Mutating a minibinder against an archaeal DUF22 protein

The target is a DUF22 domain-containing protein from a Thermoproteota archaeon, and the sequence used may be just one domain of it. The site takes in its N-terminal strand and neighboring strands and loops.

Target sequence: MVMVKILVENKGDHIQIHPLGHRIYNLTPHPVTVNHITFPPSGRVARVEERVALEADFAPFTLRHIKTGKVIDLPPEKEGVWYIVSRPVALAAIGRKDLLVPDEFIRDKEGNIIGAKALATFEREEVME

The starting binder has 90 residues and opens with a strand, followed by helices.

Starting sequence: SKREFIVPKEDVVDMLAFFYRRDIPGYEKYRNLSEETLSAVFRKKAEEDAELFAEAFINGDAEAGMAELLEKSLEKTDALVADYYAKLRR

Predicted structure:
């Protein structure tokens, strides 16, 4: 069986994978742990603009109609670079091929998310007739 | 800090094929190809590149040697596309 050595290097604000040299920047505000690797926050947070268009406060609970806008602080695509983002950001920027979303969350007994089993990309499937 | 993982070459093929799915590097040249064609071509590219990376580690090649290997891999991609289409027509 032929073996290869892979190095995973924590550069402080991103993870670099050798030998290919690809870099992964976490554009969420928190560390993201996927299996054996914790991706440190890069210091930039991508988000989707939101505004409350309508709100109804009545005694049992509050109702809101929210309109979403553009994606904010998402860097442009760059060869060899990937970005970890929230699911809303990935879906709002569905044309981007370089966005990774934590998938298959791992929870403790209290239900708190403590990690994920994968990083996933998203693609809109075309509807065939 | 650095963490080392010693993995089968086949796992590196899978990793490379996943990364190459976005057709980088040089994706503009190939962007008009179907998803099926891109997937097939880049799977073969990942197989060839994983072999080069395994050889580079065994031989202790420096980072400069890696750049040459990647350049050779890029030169082969046009041939892989052509070969794929030739096989579809047979």
């Amino acid at each position: 069986m032929v073996m290869v050595k892979i190095l995973v290097e924590n550069k402080g604000d991103h993870i670099q994978i050798h030998p290919l040299g690809h870099r992964i920047y976490n554009l969420t505000p928190h560390p993201v742990t996927v299996n054996h690797i914790t991706f440190p926050p890069s210091g930039r947070v991508a988000r989707v603009e939101e505004r409350v268009a309508l709100e109804a406060d009545f005694a049992p609970f509050t109702l809101r109609h929210i309109k979403t806008g553009k994606v904010i602080d998402l860097p442009p695509e760059k060869e060899g670079v990937w970005y970890i983002v929230s699911r809303p950001v990935a879906l709002a920027a569905i044309g981007r091929k370089d966005l990774l979303v934590p998938d298959e969350f791992i929870r403790d007994k209290e239900g708190n998310i403590i990690g994920a089993k994968a990083l996933a990309t998203f693609e809109r499937e075309e509807v065939m007739e | 800090s650095k963490r080392e993982f010693i993995v089968p070459k086949e796992d590196v093929v899978d990793m490379l094929a996943f990364f190459y799915r976005r057709d980088i590097p040089g994706y503009e040249k190939y962007r008009n190809l179907s998803e099926e064609t891109l997937s097939a071509v880049f799977r073969k590219k990942a197989e060839e590149d994983a072999e080069l990376f395994a050889e580079a580690f065994i031989n202790g090649d420096a980072e400069a040697g890696m750049a040459e290997l990647l350049e050779k891999s890029l030169e082969k991609t046009d041939a892989l596309v052509a070969d794929y289409y030739a096989k579809l027509r047979r």

All structures and binding effects here come from computation, not experiment. Each design is compared with the parent sequence, the best one so far.

The first design is p.Tyr20Glu, in the binder's first helix, where the tyrosine only grazes target Leu20. It comes out behind in the prediction. The glutamate finds no lasting partner, and binder Lys9 loses contact with target Val4. A charged group may be a poor neighbor for the nonpolar leucine.

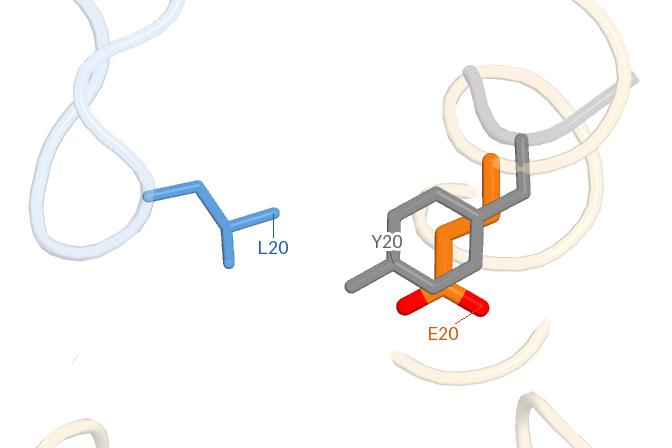
p.Tyr20Glu near target Leu20, with the old side chain gray, the new one orange and target residues blue. Here and below, any dashes link polar atoms that lie close in one sampled model; a bond that most other predictions lack is treated as absent in the text.

In the binder's strand, p.Glu4Arg replaces a glutamate that lies against target Lys5 and Leu7 and forms a salt bridge with the lysine. Computed binding goes down. Arginine still touches Lys5 but leaves Leu7, and swapping an attraction for adjacent positive charges probably accounts for the loss.

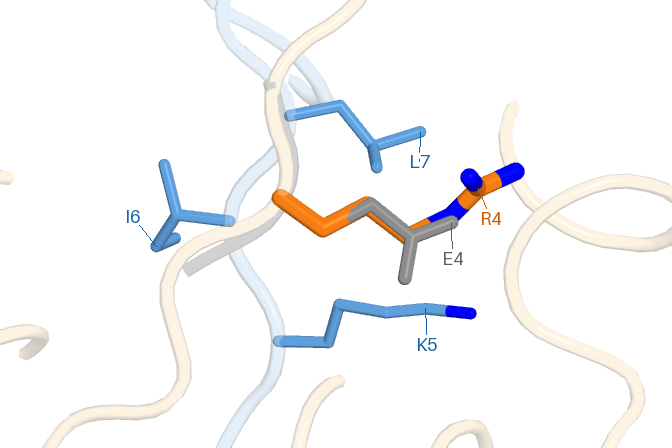
p.Glu4Arg with target Lys5, Ile6 and Leu7.

The mutation p.Ala54Val enlarges a second-helix residue that lightly touches target Val2, Met3 and Val4. It is expected to hurt binding. Valine makes no stable contact, while binder Lys9 loses target Val4 and binder Val12 loses target Ile6. Despite some gains elsewhere, the branched side chain may disturb the fit against the target's strand.

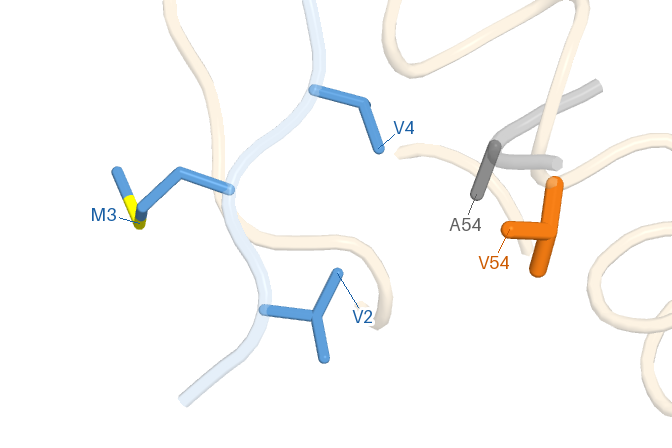
p.Ala54Val with target Val2, Met3 and Val4.

Binder Phe18, in the first helix, rests on target Thr121, and p.Phe18Tyr adds a hydroxyl to its ring. This is predicted to diminish binding sharply. No reliable bound arrangement emerges, so there are no new contacts to interpret. The ring's tip may lack room for a hydroxyl, or a partner for it.

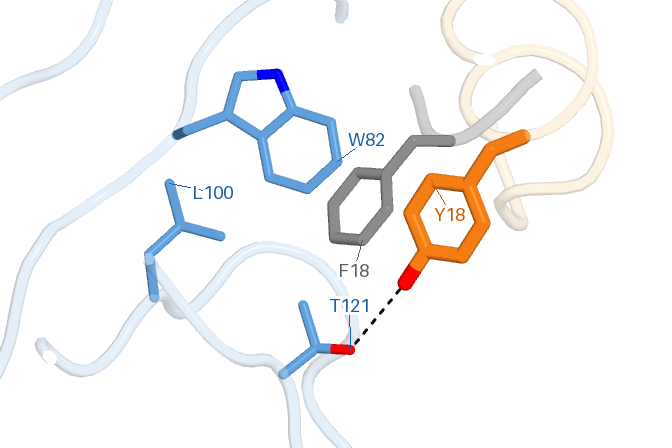
p.Phe18Tyr with target Trp82, Leu100 and Thr121.

Next door, p.Phe19His alters a ring that nestles among target Leu20, His22 and Trp82. The design falls far behind in the prediction, and its position on the target is uncertain. Histidine is smaller and more polar, and likely cannot cover this largely hydrophobic patch as phenylalanine does.

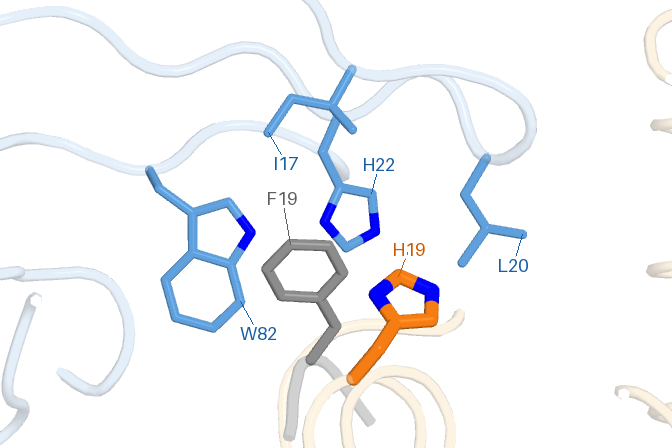
p.Phe19His with target Ile17, Leu20, His22 and Trp82.

At the start of the first helix, p.Lys9Asp changes a residue that touches target Val2 and Val4 and makes a backbone hydrogen bond with Val2. The change is computed to be unfavorable. Aspartate retains the interactions with Val2 but loses Val4, suggesting that lysine's long carbon stem is useful as a nonpolar surface.

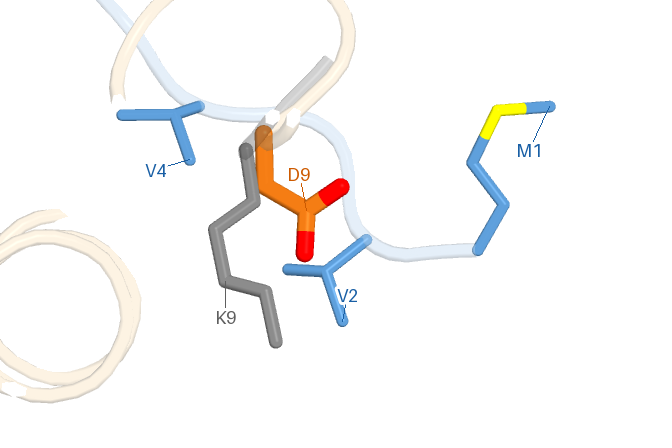
p.Lys9Asp with target Met1, Val2 and Val4.

In the loop after that helix, p.Asp23Gln replaces an aspartate that just brushes target Lys97. It comes out ahead in the prediction and joins the parent sequence. Glutamine hydrogen-bonds to the backbone of target Gly80 and Val81 and lies against Trp82, while binder Arg22 gains a hydrogen bond to the backbone of target Phe122. The likely advantage is a longer reach and an amide that, unlike a carboxylate, can donate hydrogen bonds.

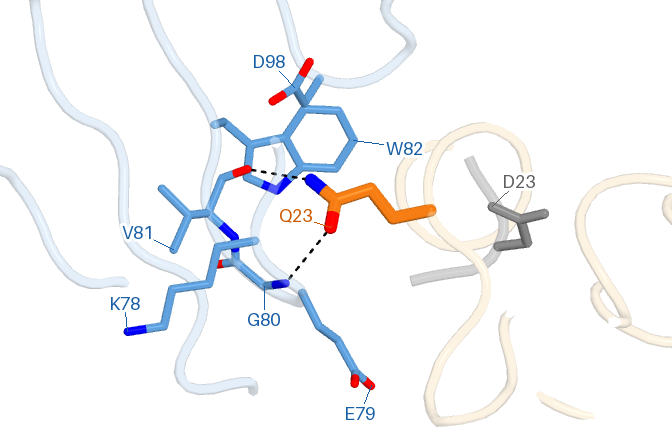
p.Asp23Gln with target Gly80, Val81 and Trp82, the old binder overlaid on the new pose.

With p.Phe18Lys, the binder ring that sits on target Thr121 gives way to a flexible, charged chain. Computed binding drops steeply, and the model cannot place the binder with confidence. Taken with the tyrosine result, this suggests that the position needs a wholly nonpolar side chain.

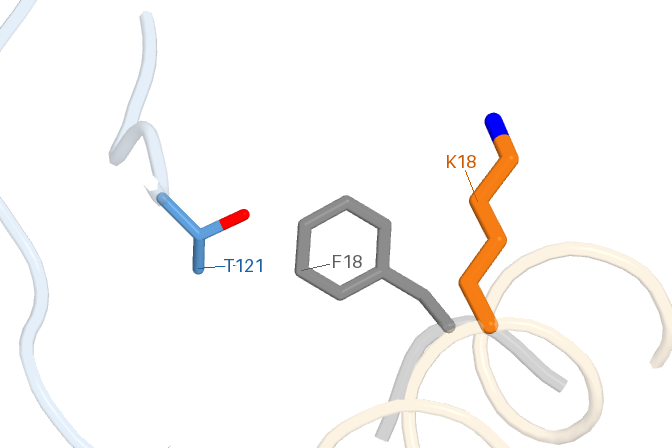
p.Phe18Lys with target Thr121.

The loop mutation p.Pro25Glu removes a binder proline in marginal contact with target Glu79. It is expected to hurt binding badly. Glutamate has no consistent partner, and other contacts go, including binder Phe19 with target Leu20 and binder Arg22 with target Lys97. Proline's rigidity may hold this region in shape, and a negative charge near Glu79 could add to the cost.

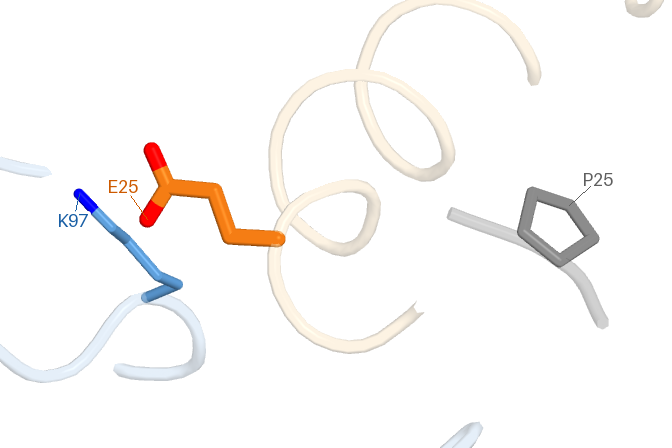
p.Pro25Glu with target Lys97, the old binder overlaid on the new pose.

At the end of the first helix, p.Arg22Asn shortens a well-connected residue. The arginine touches target Trp82, Lys97 and Thr121, hydrogen-bonds to the Phe122 backbone and forms a salt bridge with Glu123. The prediction puts this design behind the parent sequence. Asparagine keeps Trp82 and hydrogen-bonds to Thr121, but apparently this does not make up for the lost reach and charge.

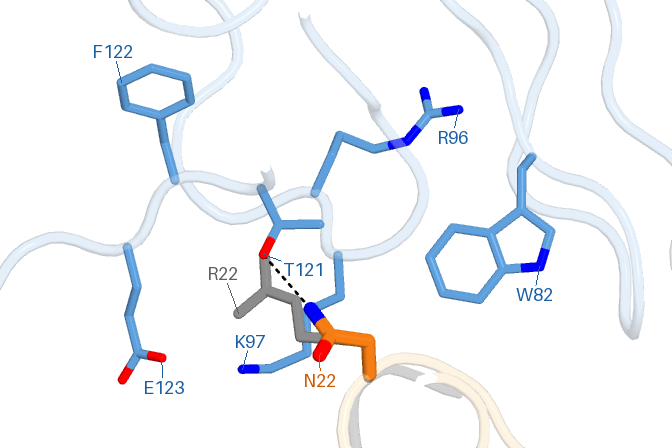
p.Arg22Asn with target Trp82, Lys97, Thr121, Phe122 and Glu123.

Binder Phe57, in the loop after the second helix, lies across target Met3, Val4 and Lys5, and p.Phe57Glu puts an acid in its place. Computed binding stays about level, and the parent sequence is kept. Glutamate has no steady contact, but binder Ile58 gains a backbone hydrogen bond to target Lys5, which may offset the missing ring.

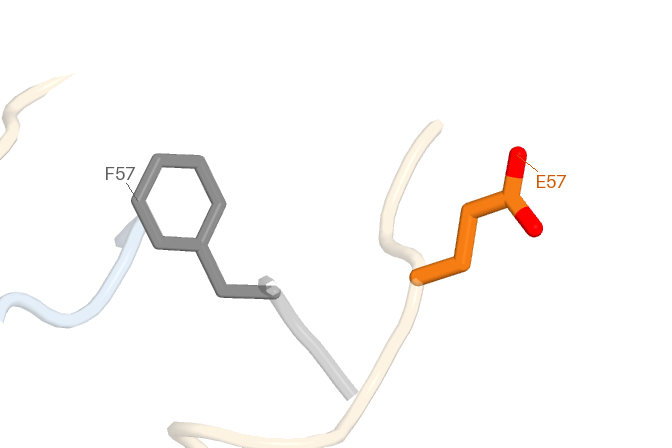
p.Phe57Glu, the old binder overlaid on the new pose, with no target residue close enough to draw.

In the second helix, p.Phe53Arg replaces a binder ring that covers target Pro19 and Leu20. The mutation is computed to be strongly unfavorable, leaving no dependable model of the complex. Burying a charge against these nonpolar residues is probably costly.

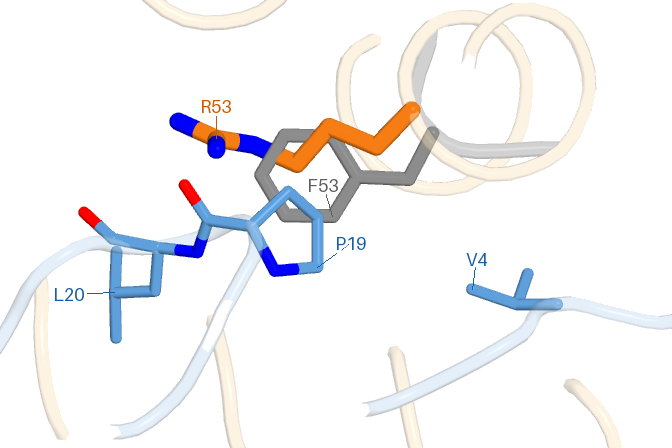
p.Phe53Arg with target Val4, Pro19 and Leu20, the variant overlaid on the earlier pose.

The design p.Phe53Asn trades the same ring, over target Pro19 and Leu20, for a small neutral amide. It is predicted to diminish binding. Asparagine holds no contact, and binder Phe19 loses target Leu20, although binder Met66 picks it up. Both substitutions point to a need for hydrophobic bulk at position 53.

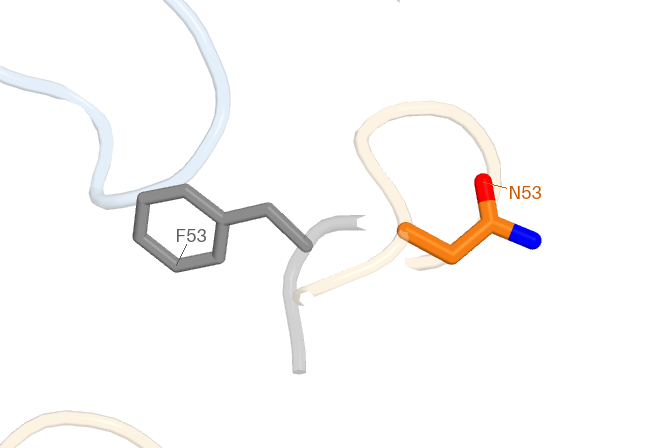
p.Phe53Asn, the old binder overlaid on the new pose, with no target residue close enough to draw.

In the current parent sequence, binder Tyr20 leans on target Leu20, and p.Tyr20Trp gives it a larger ring system. Computed binding goes down. Tryptophan keeps that contact, while binder Phe19 gains target His22 and binder Phe57 loses target Met3. These shifts offer no clear explanation, though tyrosine may simply fit better than either tryptophan or glutamate.

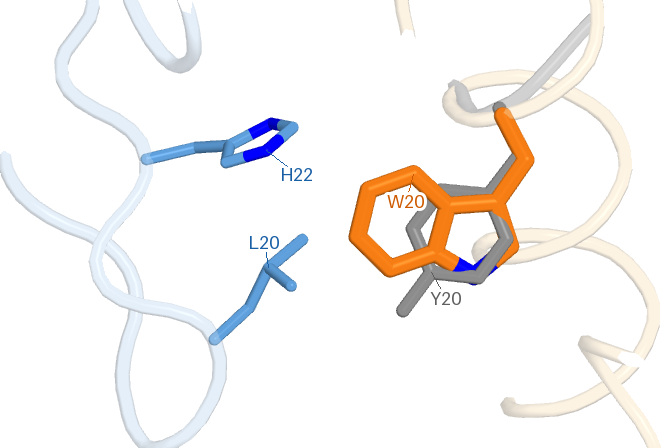
p.Tyr20Trp with target Leu20 and His22.

The mutation p.Val12Gly strips the side chain from a first-helix residue that meets target Val4 and Ile6. This design comes out far behind in the prediction. Glycine scarcely reaches Val4, and binder Met15 moves onto target Ile6. A gap in the hydrophobic packing and glycine's tendency to destabilize helices could both contribute.

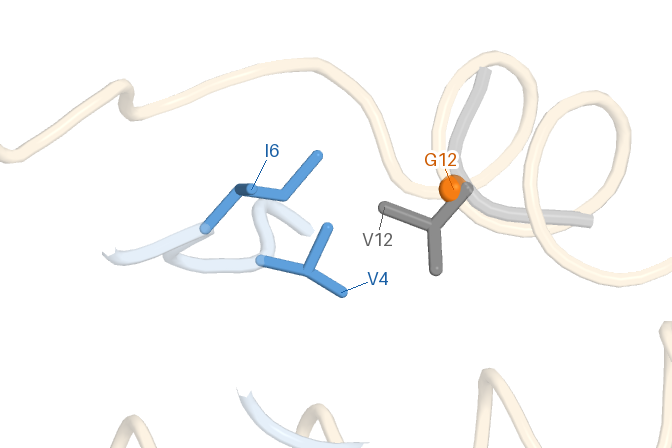
p.Val12Gly with target Val4 and Ile6.

With p.Arg31His, the change falls on a binder loop residue that has no regular contact with the target. Predicted binding is essentially unchanged, so the parent sequence stays. Histidine finds no partner either, and the small shifts around binder Phe19 and Tyr20 seem to matter little on balance.

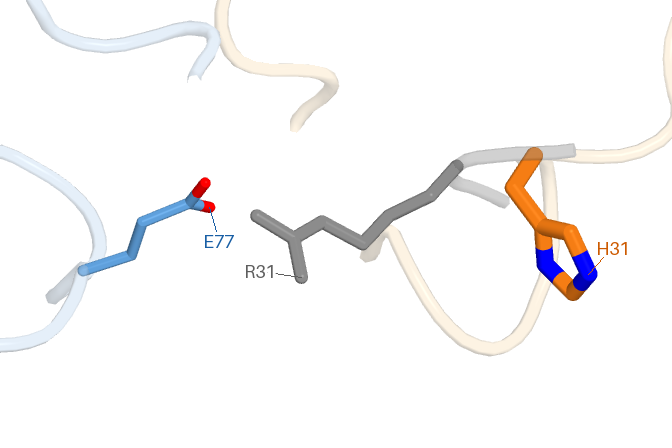
p.Arg31His with target Glu77.

The design p.Phe57Lys puts a positive charge in place of the binder's loop phenylalanine that spans target Met3, Val4 and Lys5. It is predicted to boost binding greatly and becomes the parent sequence. Lysine itself makes no stable contact, but binder Ile58 now lies against target Lys5, binder Ala62 meets target His18, and binder Phe19 regains target His22. Binder Tyr20 loses target Leu20. The loop seems to settle differently, letting its other residues engage. Glutamate also removed the ring without a predicted gain, so lysine's charge or shape presumably matters, in a way the contacts do not reveal.

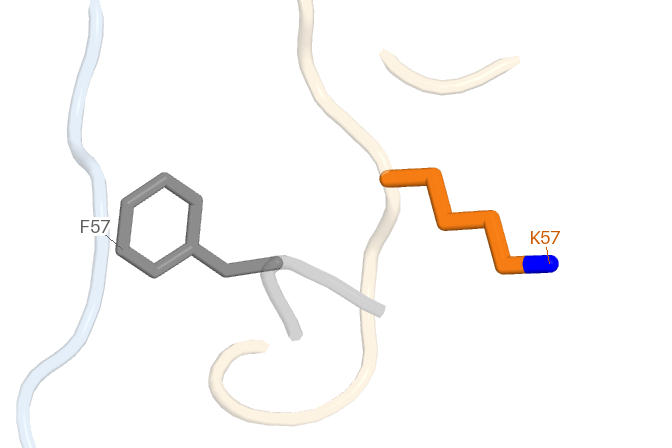
p.Phe57Lys, the old binder overlaid on the new pose, with no target residue close enough to draw.

The best design overall is p.Asp23Gln + p.Phe57Lys. It is far ahead of the starting binder in the prediction, and its interface is modelled with confidence.

Final sequence: SKREFIVPKEDVVDMLAFFYRRQIPGYEKYRNLSEETLSAVFRKKAEEDAELFAEAKINGDAEAGMAELLEKSLEKTDALVADYYAKLRR

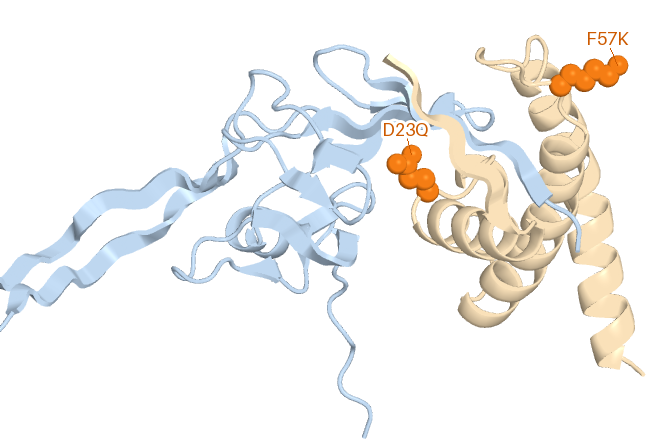
The final complex, with the target pale blue, the binder pale orange and the side chains of p.Asp23Gln + p.Phe57Lys as orange spheres.

The predictions favor a binder that pairs its own strand with the target's N-terminal strand, with backbone hydrogen bonds from binder residues 1, 3, 5, 7 and 9 to target Asn10, Val8, Ile6, Val4 and Val2, respectively. Along this edge they prefer glutamate at binder position 4 opposite target Lys5, a long side chain at 9 and a nonpolar one at 12 against target Val4, and a small alanine at 54.

Beside the strand, they favor phenylalanines at binder positions 18, 19 and 53, covering target Thr121, the Leu20, His22 and Trp82 patch, and Pro19 with Leu20, respectively. Long polar side chains suit the region around target Trp82, with arginine at binder position 22 and glutamine at 23, the latter bonding to the Gly80 and Val81 backbone. Tyrosine is preferred at binder position 20 and proline at 25. Lysine is favored at 57, where neighboring Ile58 makes the contact with target Lys5, Leu7 and Pro19.

The predictions argue against polar or charged replacements for binder Phe18, Phe19 and Phe53, even an added hydroxyl at 18. They also disfavor a positive charge at binder position 4, glycine at 12, an acid at 9, 20 or 25, a shorter side chain at 22, and extra bulk at 20 or 54.